How does a protein get a grip on a surface where greasy side chains sit among carboxylates? Burying the first is rewarding, but stripping water from the second is costly. That was the problem posed by this site on a DUF6894 domain-containing protein from Bradyrhizobium.

The target was: MGMPRYFFDLHDDLGLTIDDAGEDLPNLAAARGAALRALAEAIRTKSEIRAEMGPMSVIVRTQIARVLTVSASIEISMTS

The binder started as this nanobody: QVQLVETGGGLVQPGGSLRLSCTASGFTFSYFAMNWVRQAPGKGLEWLSLIRYDEDSTSYADSVKGRFTISRDNAKNTLYLQMNSLQPDDTAVYFCARIGFDYVNRRFVLKYHWGQGTQVTVSS

The two are predicted to dock like this:
């Protein structure tokens, strides 16, 4: 049986990055895991350039609908 | 492929003004925040300003705040920098830049894209 195809878009303060290719994954739980991993990597990569860490979201779509969104907000406070 | 072309540089006297333009192609311009950066002779890149795509909000480095104004026209795929009260220390090559993510091989990859730049020279 064919696996569903999921698309992963990144929305942050730098822009909206559209996934045109997609990835075949067995189910929504697998897509959620993939979205969380992608979000974590985007956070890691952005922290290396010392850019502002505004809100970030990975929007998961099928060909016809958005099916979930994973989001993160990071607050950096000086303690002294 | 992403292309950015800066124009509008030139020679100007201290206190003068210039308006830079940047024409974008090869990507959906309205999806990305856009930046201006500059490189003075013998110095590294200095970030100047950013304009967001979705809220049209702006931010500026302290060195240019109040003197420079970033704007964009998404219908024309064009980014602008209005520079007022120019001083000799503003002499540099000015670049527009897309600093943001591409989705490549199932990963979000942070990329820097900028053009050839336009020279701004402030001298009497």
């Amino acid at each position: 049986m064919g696996m569903p195809r999921y698309f992963f878009d990144l929305h942050d303060d730098l822009g909206l990055t559209i996934d045109d290719a997609g990835e075949d994954l067995p189910n929504l739980a697998a897509a959620r895991g993939a979205a969380l991993r992608a979000l974590a990597e985007a956070i890691r990569t952005k922290s290396e350039i010392r850019a502002e860490m505004g809100p970030m979201s990975v929007i998961v779509r099928t060909q016809i609908a958005r099916v979930l969104t994973v989001s993160a907000s990071i607050e950096i406070s000086m303690t002294s | 492929q992403v292309q950015l072309v800066e124009t509008g540089g030139g020679l100007v006297q201290p206190g003068g003004s210039l308006r830079l333009s940047c024409t974008a192609s090869g990507f959906t311009f309205s999806y990305f925040a856009m930046n201006w950066v500059r490189q003075a002779p013998g110095k590294g890149l200095e970030w100047l300003s950013l304009i967001r795509y979705d809220e049209d909000s702006t931010s500026y480095a302290d060195s240019v705040k109040g003197r420079f104004t970033i704007s964009r026209d998404n219908a024309k795929n064009t980014l602008y920098l209005q520079m007022n009260s120019l001083q000799p220390d503003d002499t540099a090559v000015y670049f527009c830049a897309r600093i943001g993510f591409d989705y490549v091989n199932r990963r979000f990859v942070l990329k820097y894209h900028w053009g050839q730049g336009t020279q701004v020279t402030v001298s009497s």

Every structure and binding change here came from computer modelling of the interface, with nothing measured. Residues are numbered sequentially along each chain, not by an antibody scheme.

The first candidate carried Tyr112Pro in the binder's CDR3, and it was predicted to impair binding. Proline removed an aromatic ring and constrained the backbone, but neither this candidate nor the starting nanobody could be placed reliably on the target, so contacts offered no explanation.

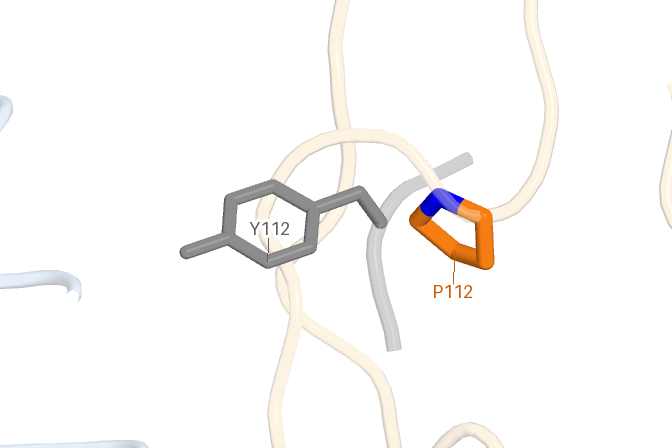
Tyr112Pro, with the old binder laid onto the new pose and no target residue near enough to draw; close-ups show old side chains in gray, new ones in orange and target residues in blue. Dashes in these pictures mark polar contacts in a single prediction; the text counts only contacts that most of the models share.

Next came Ala33Asp in CDR1 with Phe108Tyr in CDR3, a pair the calculation disfavored. One added a charge and the other a hydroxyl. The pose stayed uncertain, and neither mutation could be blamed alone.

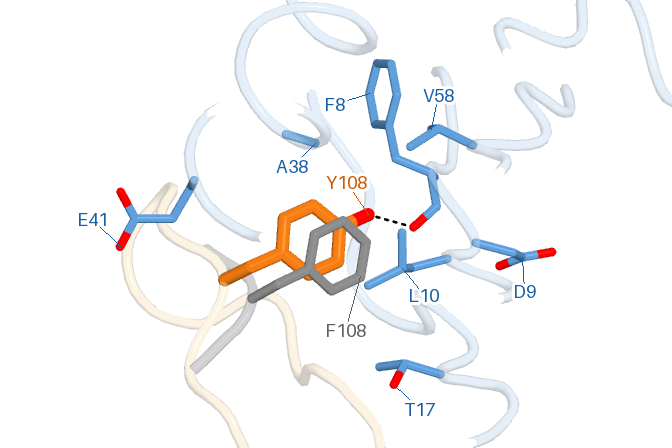
Phe108Tyr, with target residues including Phe8, Leu10 and Ala38.

Tyr31Asp, in CDR1, left computed binding about the same. Trading a ring for a small acid produced no dependable pose, and the mutation was not kept.

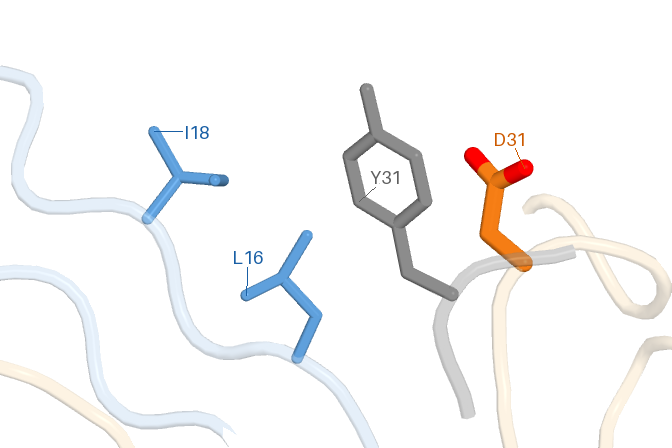
Tyr31Asp beside the target's Leu16 and Ile18.

With Asp54Pro in CDR2 and Phe101Met in CDR3, computed binding went down. One loop gained a rigid residue and the other swapped a ring for a flexible chain, but no trustworthy structure showed which mattered.

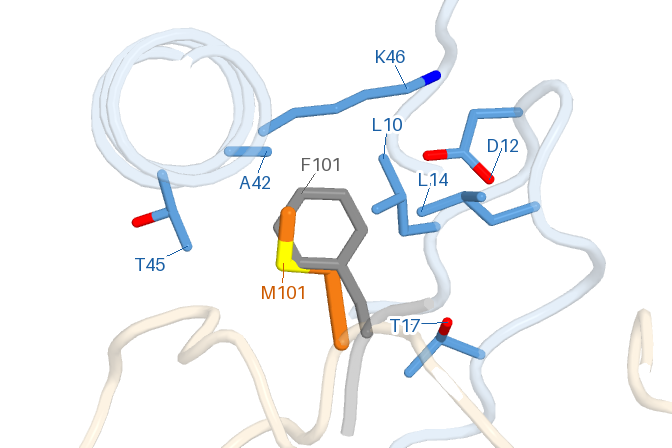
Phe101Met, with target residues including Leu10, Leu14 and Ala42.

Phe101Ser alone was also predicted to impair binding. Losing a large hydrophobic surface was a plausible cause, though the binder's placement remained unsettled.

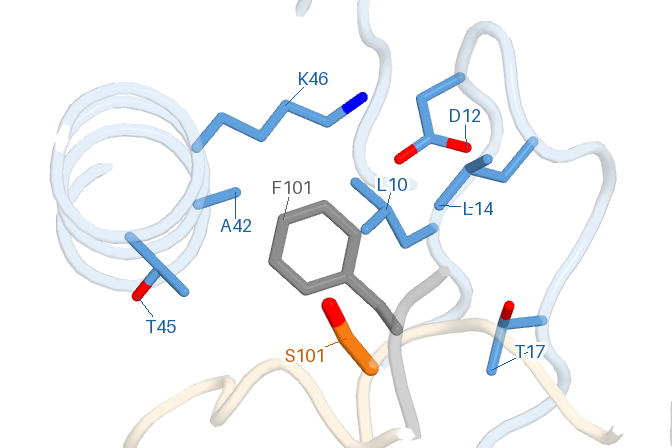
Phe101Ser near the target's Leu10, Leu14 and Thr17.

Phe101Leu with Phe108His made the nanobody less likely to bind, by the model. In CDR3, one phenyl ring became aliphatic and another became smaller and polar. Again there were no reliable contacts to interpret.

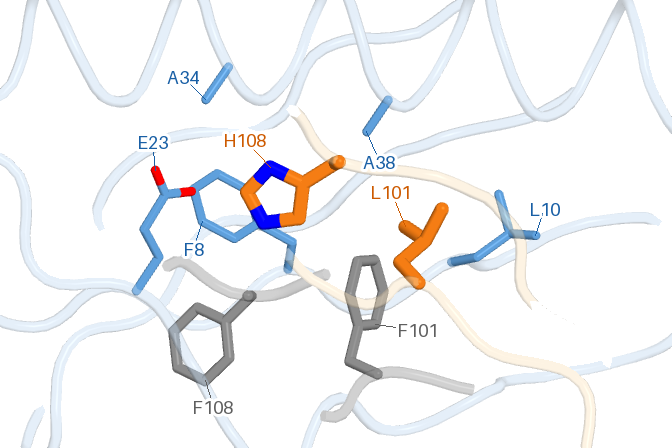
Phe101Leu and Phe108His, with the old binder laid onto the new pose, near the target's Phe8, Leu10 and Ala38.

Back in CDR1, Tyr31Gln was disfavored by the calculation. The doubtful pose could not explain why an amide fared worse than aspartate had. The starting nanobody remained the running best.

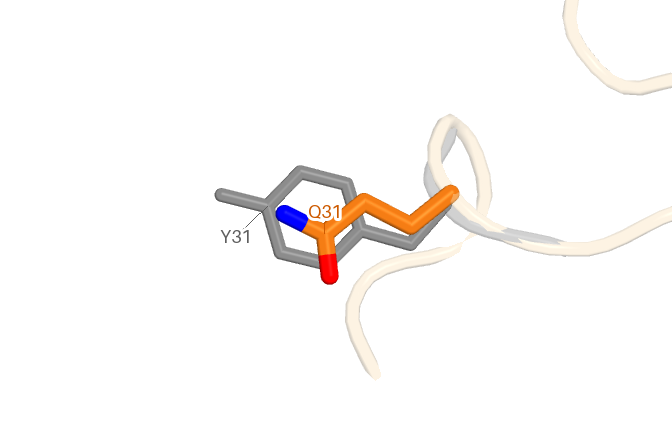
Tyr31Gln, with the old binder laid onto the new pose and no target residue close enough to show.

Tyr103Arg, in CDR3, was predicted to improve binding. Now the model placed the binder with confidence. Arg103 lay against the target's Phe8 and Asp19, and formed a salt bridge with that aspartate. Arginine offers a long stem and a flat, positively charged tip, which probably suited a spot where an aromatic ring adjoined an acid. This candidate became the running best.

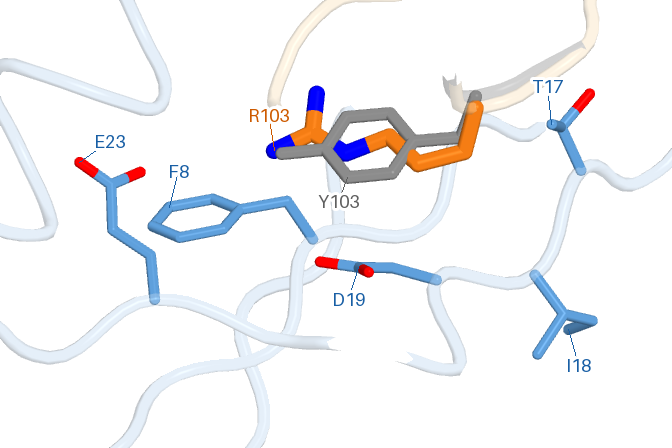
Tyr103Arg with the target's Phe8, Asp19 and Glu23.

On that background, Phe101Ile sent computed binding down. The binder's Phe101 had nestled between the target's Leu10, Leu14 and Thr17 and its helix residues Ala42, Thr45 and Lys46, with a backbone hydrogen bond to Thr17. With isoleucine, the pose became uncertain again. Apparently being greasy was not enough, and the ring's size and flatness mattered.

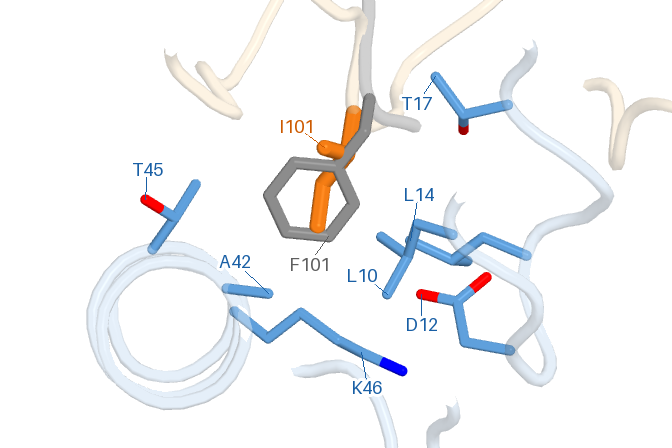
Phe101Ile among the target's Leu10, Leu14, Ala42 and Thr45.

Then came Ala33Thr in CDR1, and the calculation strongly favored it. Alanine had already touched the target's Leu14 and shared a backbone-to-backbone hydrogen bond with it. Threonine kept those and added a hydrogen bond to the backbone of target Asp13. Nearby, binder Tyr31 gained contact with target Leu16, and binder Tyr53 gained a hydrogen bond to the backbone of target Asp12. A small hydroxyl-bearing side chain seemed to seat both CDR1 and CDR2 against this turn. Thr33 joined Arg103 in the running best.

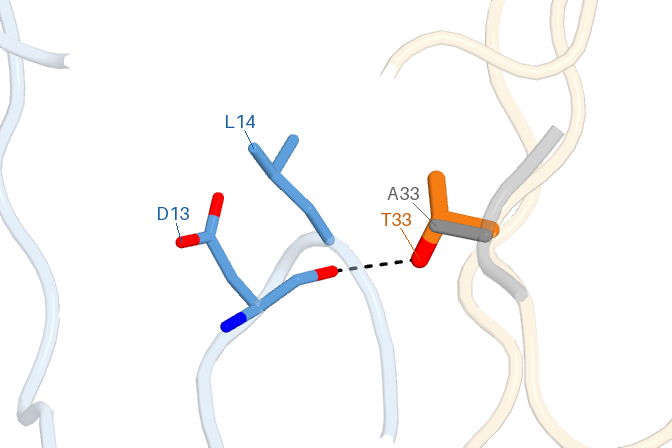
Ala33Thr beside the target's Asp13 and Leu14.

Phe101Pro with Phe108Ile was predicted to impair binding severely. The binder's Phe101 had sat between the target's strands and helix, while its Phe108 had covered target Phe8, Asp9, Leu10, Thr17 and Ala38. With both rings gone, the model found no convincing arrangement.

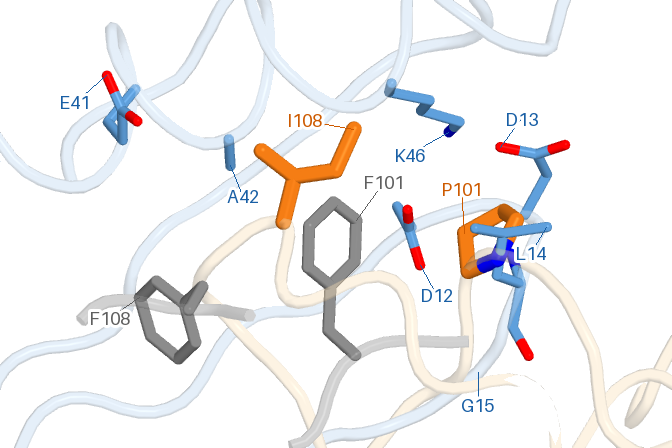
Phe101Pro and Phe108Ile, laid onto the earlier design's pose, with target residues including Leu14, Glu41 and Ala42.

With Phe101Pro by itself, computed binding also fell sharply. The pose was again unreliable, so this mutation was damaging enough alone, and the cost of Phe108Ile remained unknown. Proline lacks both the aromatic ring and a backbone NH, and it may also have bent CDR3 out of shape.

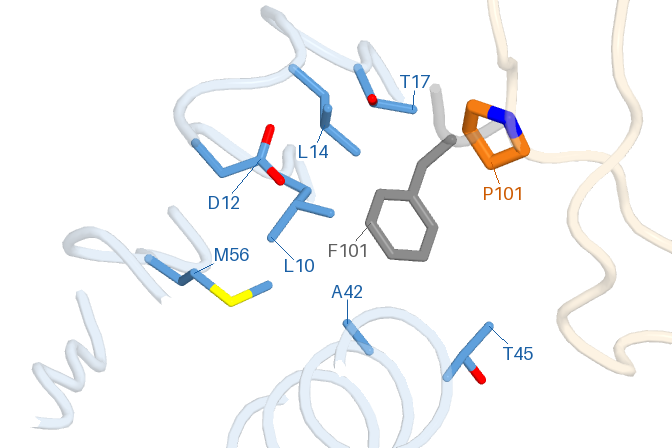
Phe101Pro, laid onto the earlier design's pose, near the target's Leu10, Thr17 and Met56.

The next candidate combined Asp102Glu and Tyr112Thr in CDR3, and computed binding went up. The direct contacts did little to explain it. Either acid at position 102 only grazed target Thr17, and Thr112 gave up the tyrosine's contact with target Ile49. Elsewhere, binder Phe101 now reached target Met56, while binder Arg107 came near target Arg44, a potentially repulsive neighbor. Perhaps the loop resettled with its ring deeper in the site. Neither mutation could be credited separately, and both entered the running best.

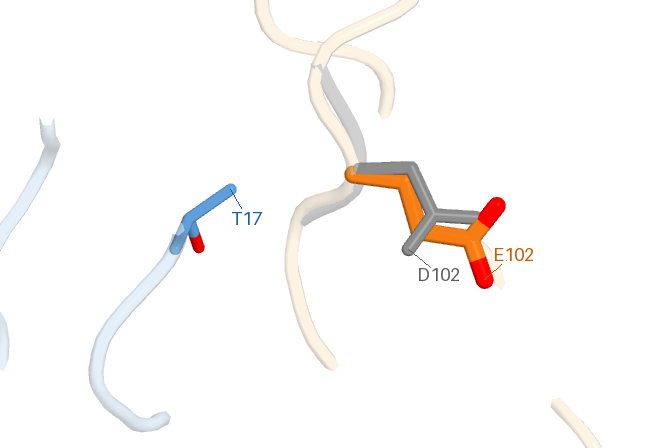
Asp102Glu beside the target's Thr17.

Ile99Leu, also in CDR3, made little difference to predicted binding. Isoleucine had just brushed the target's Leu14, and leucine rested on it more fully. The extra contact brought no evident benefit, so Ile99 stayed.

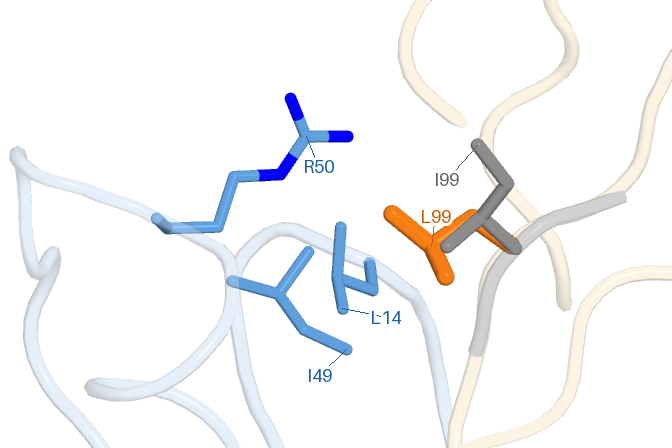
Ile99Leu with the target's Leu14, Ile49 and Arg50.

Arg103Asn left the nanobody far less likely to bind, by the model. Asparagine hydrogen-bonded to target Asp19, but the salt bridge and the contact with target Phe8 disappeared. The losses spread: binder Arg106 lost its salt bridge to target Glu23, and binder Tyr53 and Phe108 came away from target Asp13 and Asp9, respectively. A short, neutral side chain seemed unable to hold this region together.

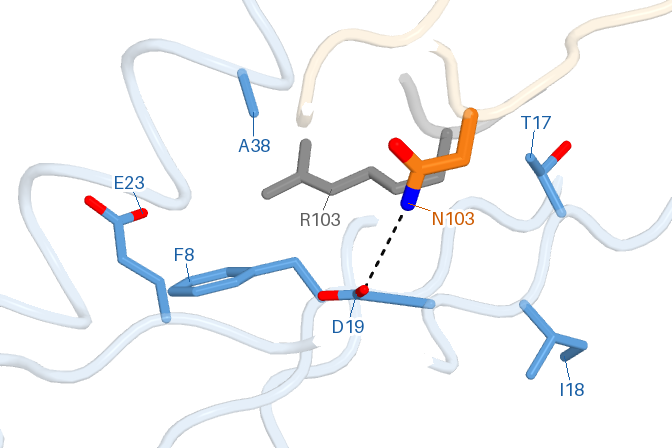
Arg103Asn near the target's Phe8, Asp19 and Glu23.

Arg103Tyr restored the original residue and was disfavored by the calculation, though less heavily. Tyrosine still lay against the target's Phe8 and Asp19, but made no salt bridge. Set beside asparagine, this suggested that packing supplied part of arginine's value and charge supplied more on top.

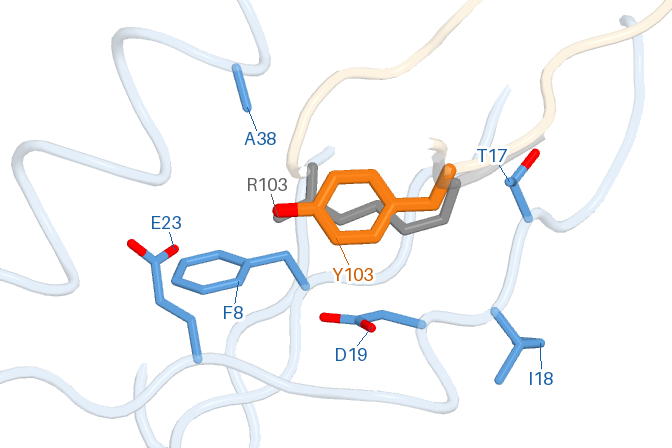
Arg103Tyr with target residues including Phe8 and Asp19.

Tyr31Asp in CDR1 with Glu55Asp in CDR2 left computed binding essentially unchanged. Asp31 lost the tyrosine's contact with target Ile18, but still touched target Leu16 and kept the hydrogen bond between their backbones, which may explain the tolerance. Neither acid at position 55 engaged the target consistently, and binder Arg107 no longer sat close to target Arg44. The pair was not carried forward.

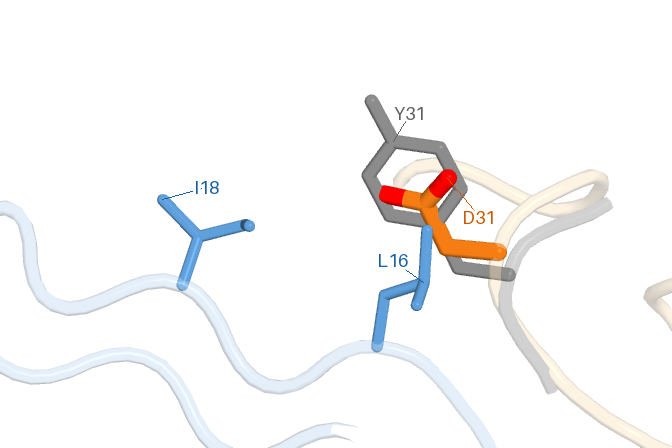
Tyr31Asp alongside the target's Leu16 and Ile18.

Ile99Met with Arg103His was predicted to impair binding greatly. Where isoleucine had skimmed target Leu14, methionine leaned on target Ile49. Histidine touched target Asp19 but lacked arginine's salt bridge and its contact with Phe8. Binder Tyr53 and Phe101 also parted from target Asp13 and Leu14, respectively, and binder Arg107 lost its salt bridge to target Glu41. The other results at position 103 made histidine the likelier cause, although this candidate did not isolate it.

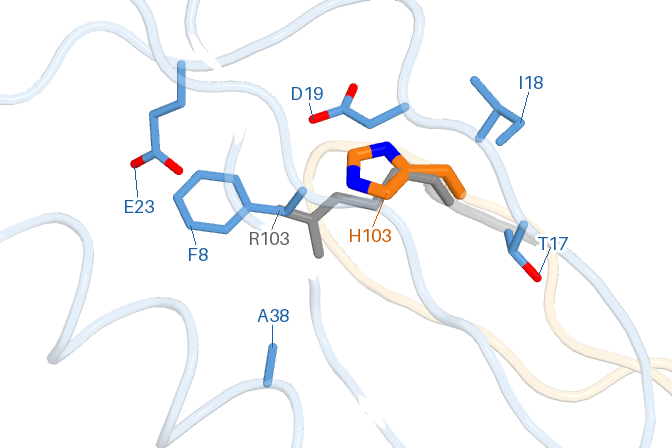
Arg103His near the target's Phe8, Thr17 and Asp19.

So the best design overall carried Ala33Thr, Asp102Glu, Tyr103Arg and Tyr112Thr. It had a confidently modelled interface, and its predicted binding was far better than at the start.

Its sequence was: QVQLVETGGGLVQPGGSLRLSCTASGFTFSYFTMNWVRQAPGKGLEWLSLIRYDEDSTSYADSVKGRFTISRDNAKNTLYLQMNSLQPDDTAVYFCARIGFERVNRRFVLKTHWGQGTQVTVSS

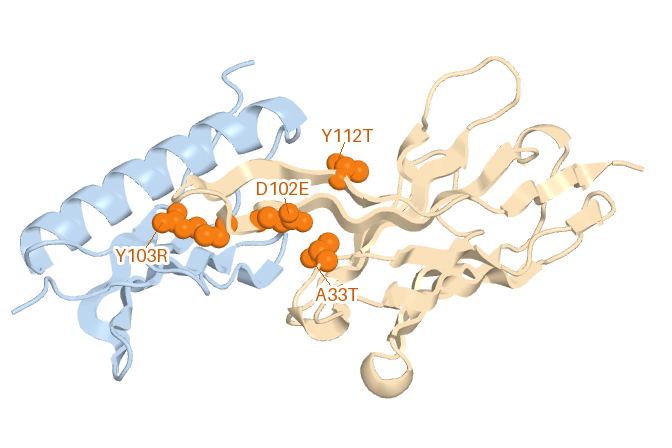
The final complex, with the target pale blue, the binder pale orange and the side chains that differ from the start as orange spheres.

What, then, did this target want? The predictions favored a long, positive side chain at binder position 103, with arginine covering target Phe8 while pairing with Asp19. They favored a small hydrogen-bonding residue, threonine, at position 33, facing the target's backbone at Asp13 and Leu14. And they favored phenylalanine at position 101, between the target's strands and helix.

Around these, the modelled binder used Phe108 for further packing, Tyr31, Arg52 and Tyr53 along the target's turn and adjoining strand, and Leu110 against target Ile49. Its Arg106 and Arg107 paired with target Glu23 and Glu41. These supporting roles rested mainly on the structure, while Glu102 and Thr112 were favored as a pair. There was room for aspartate at position 31 and leucine at 99. What the predictions advised against was replacing the ring at 101, whether with proline or a smaller aliphatic or polar residue, and giving up the charge or reach of arginine at 103.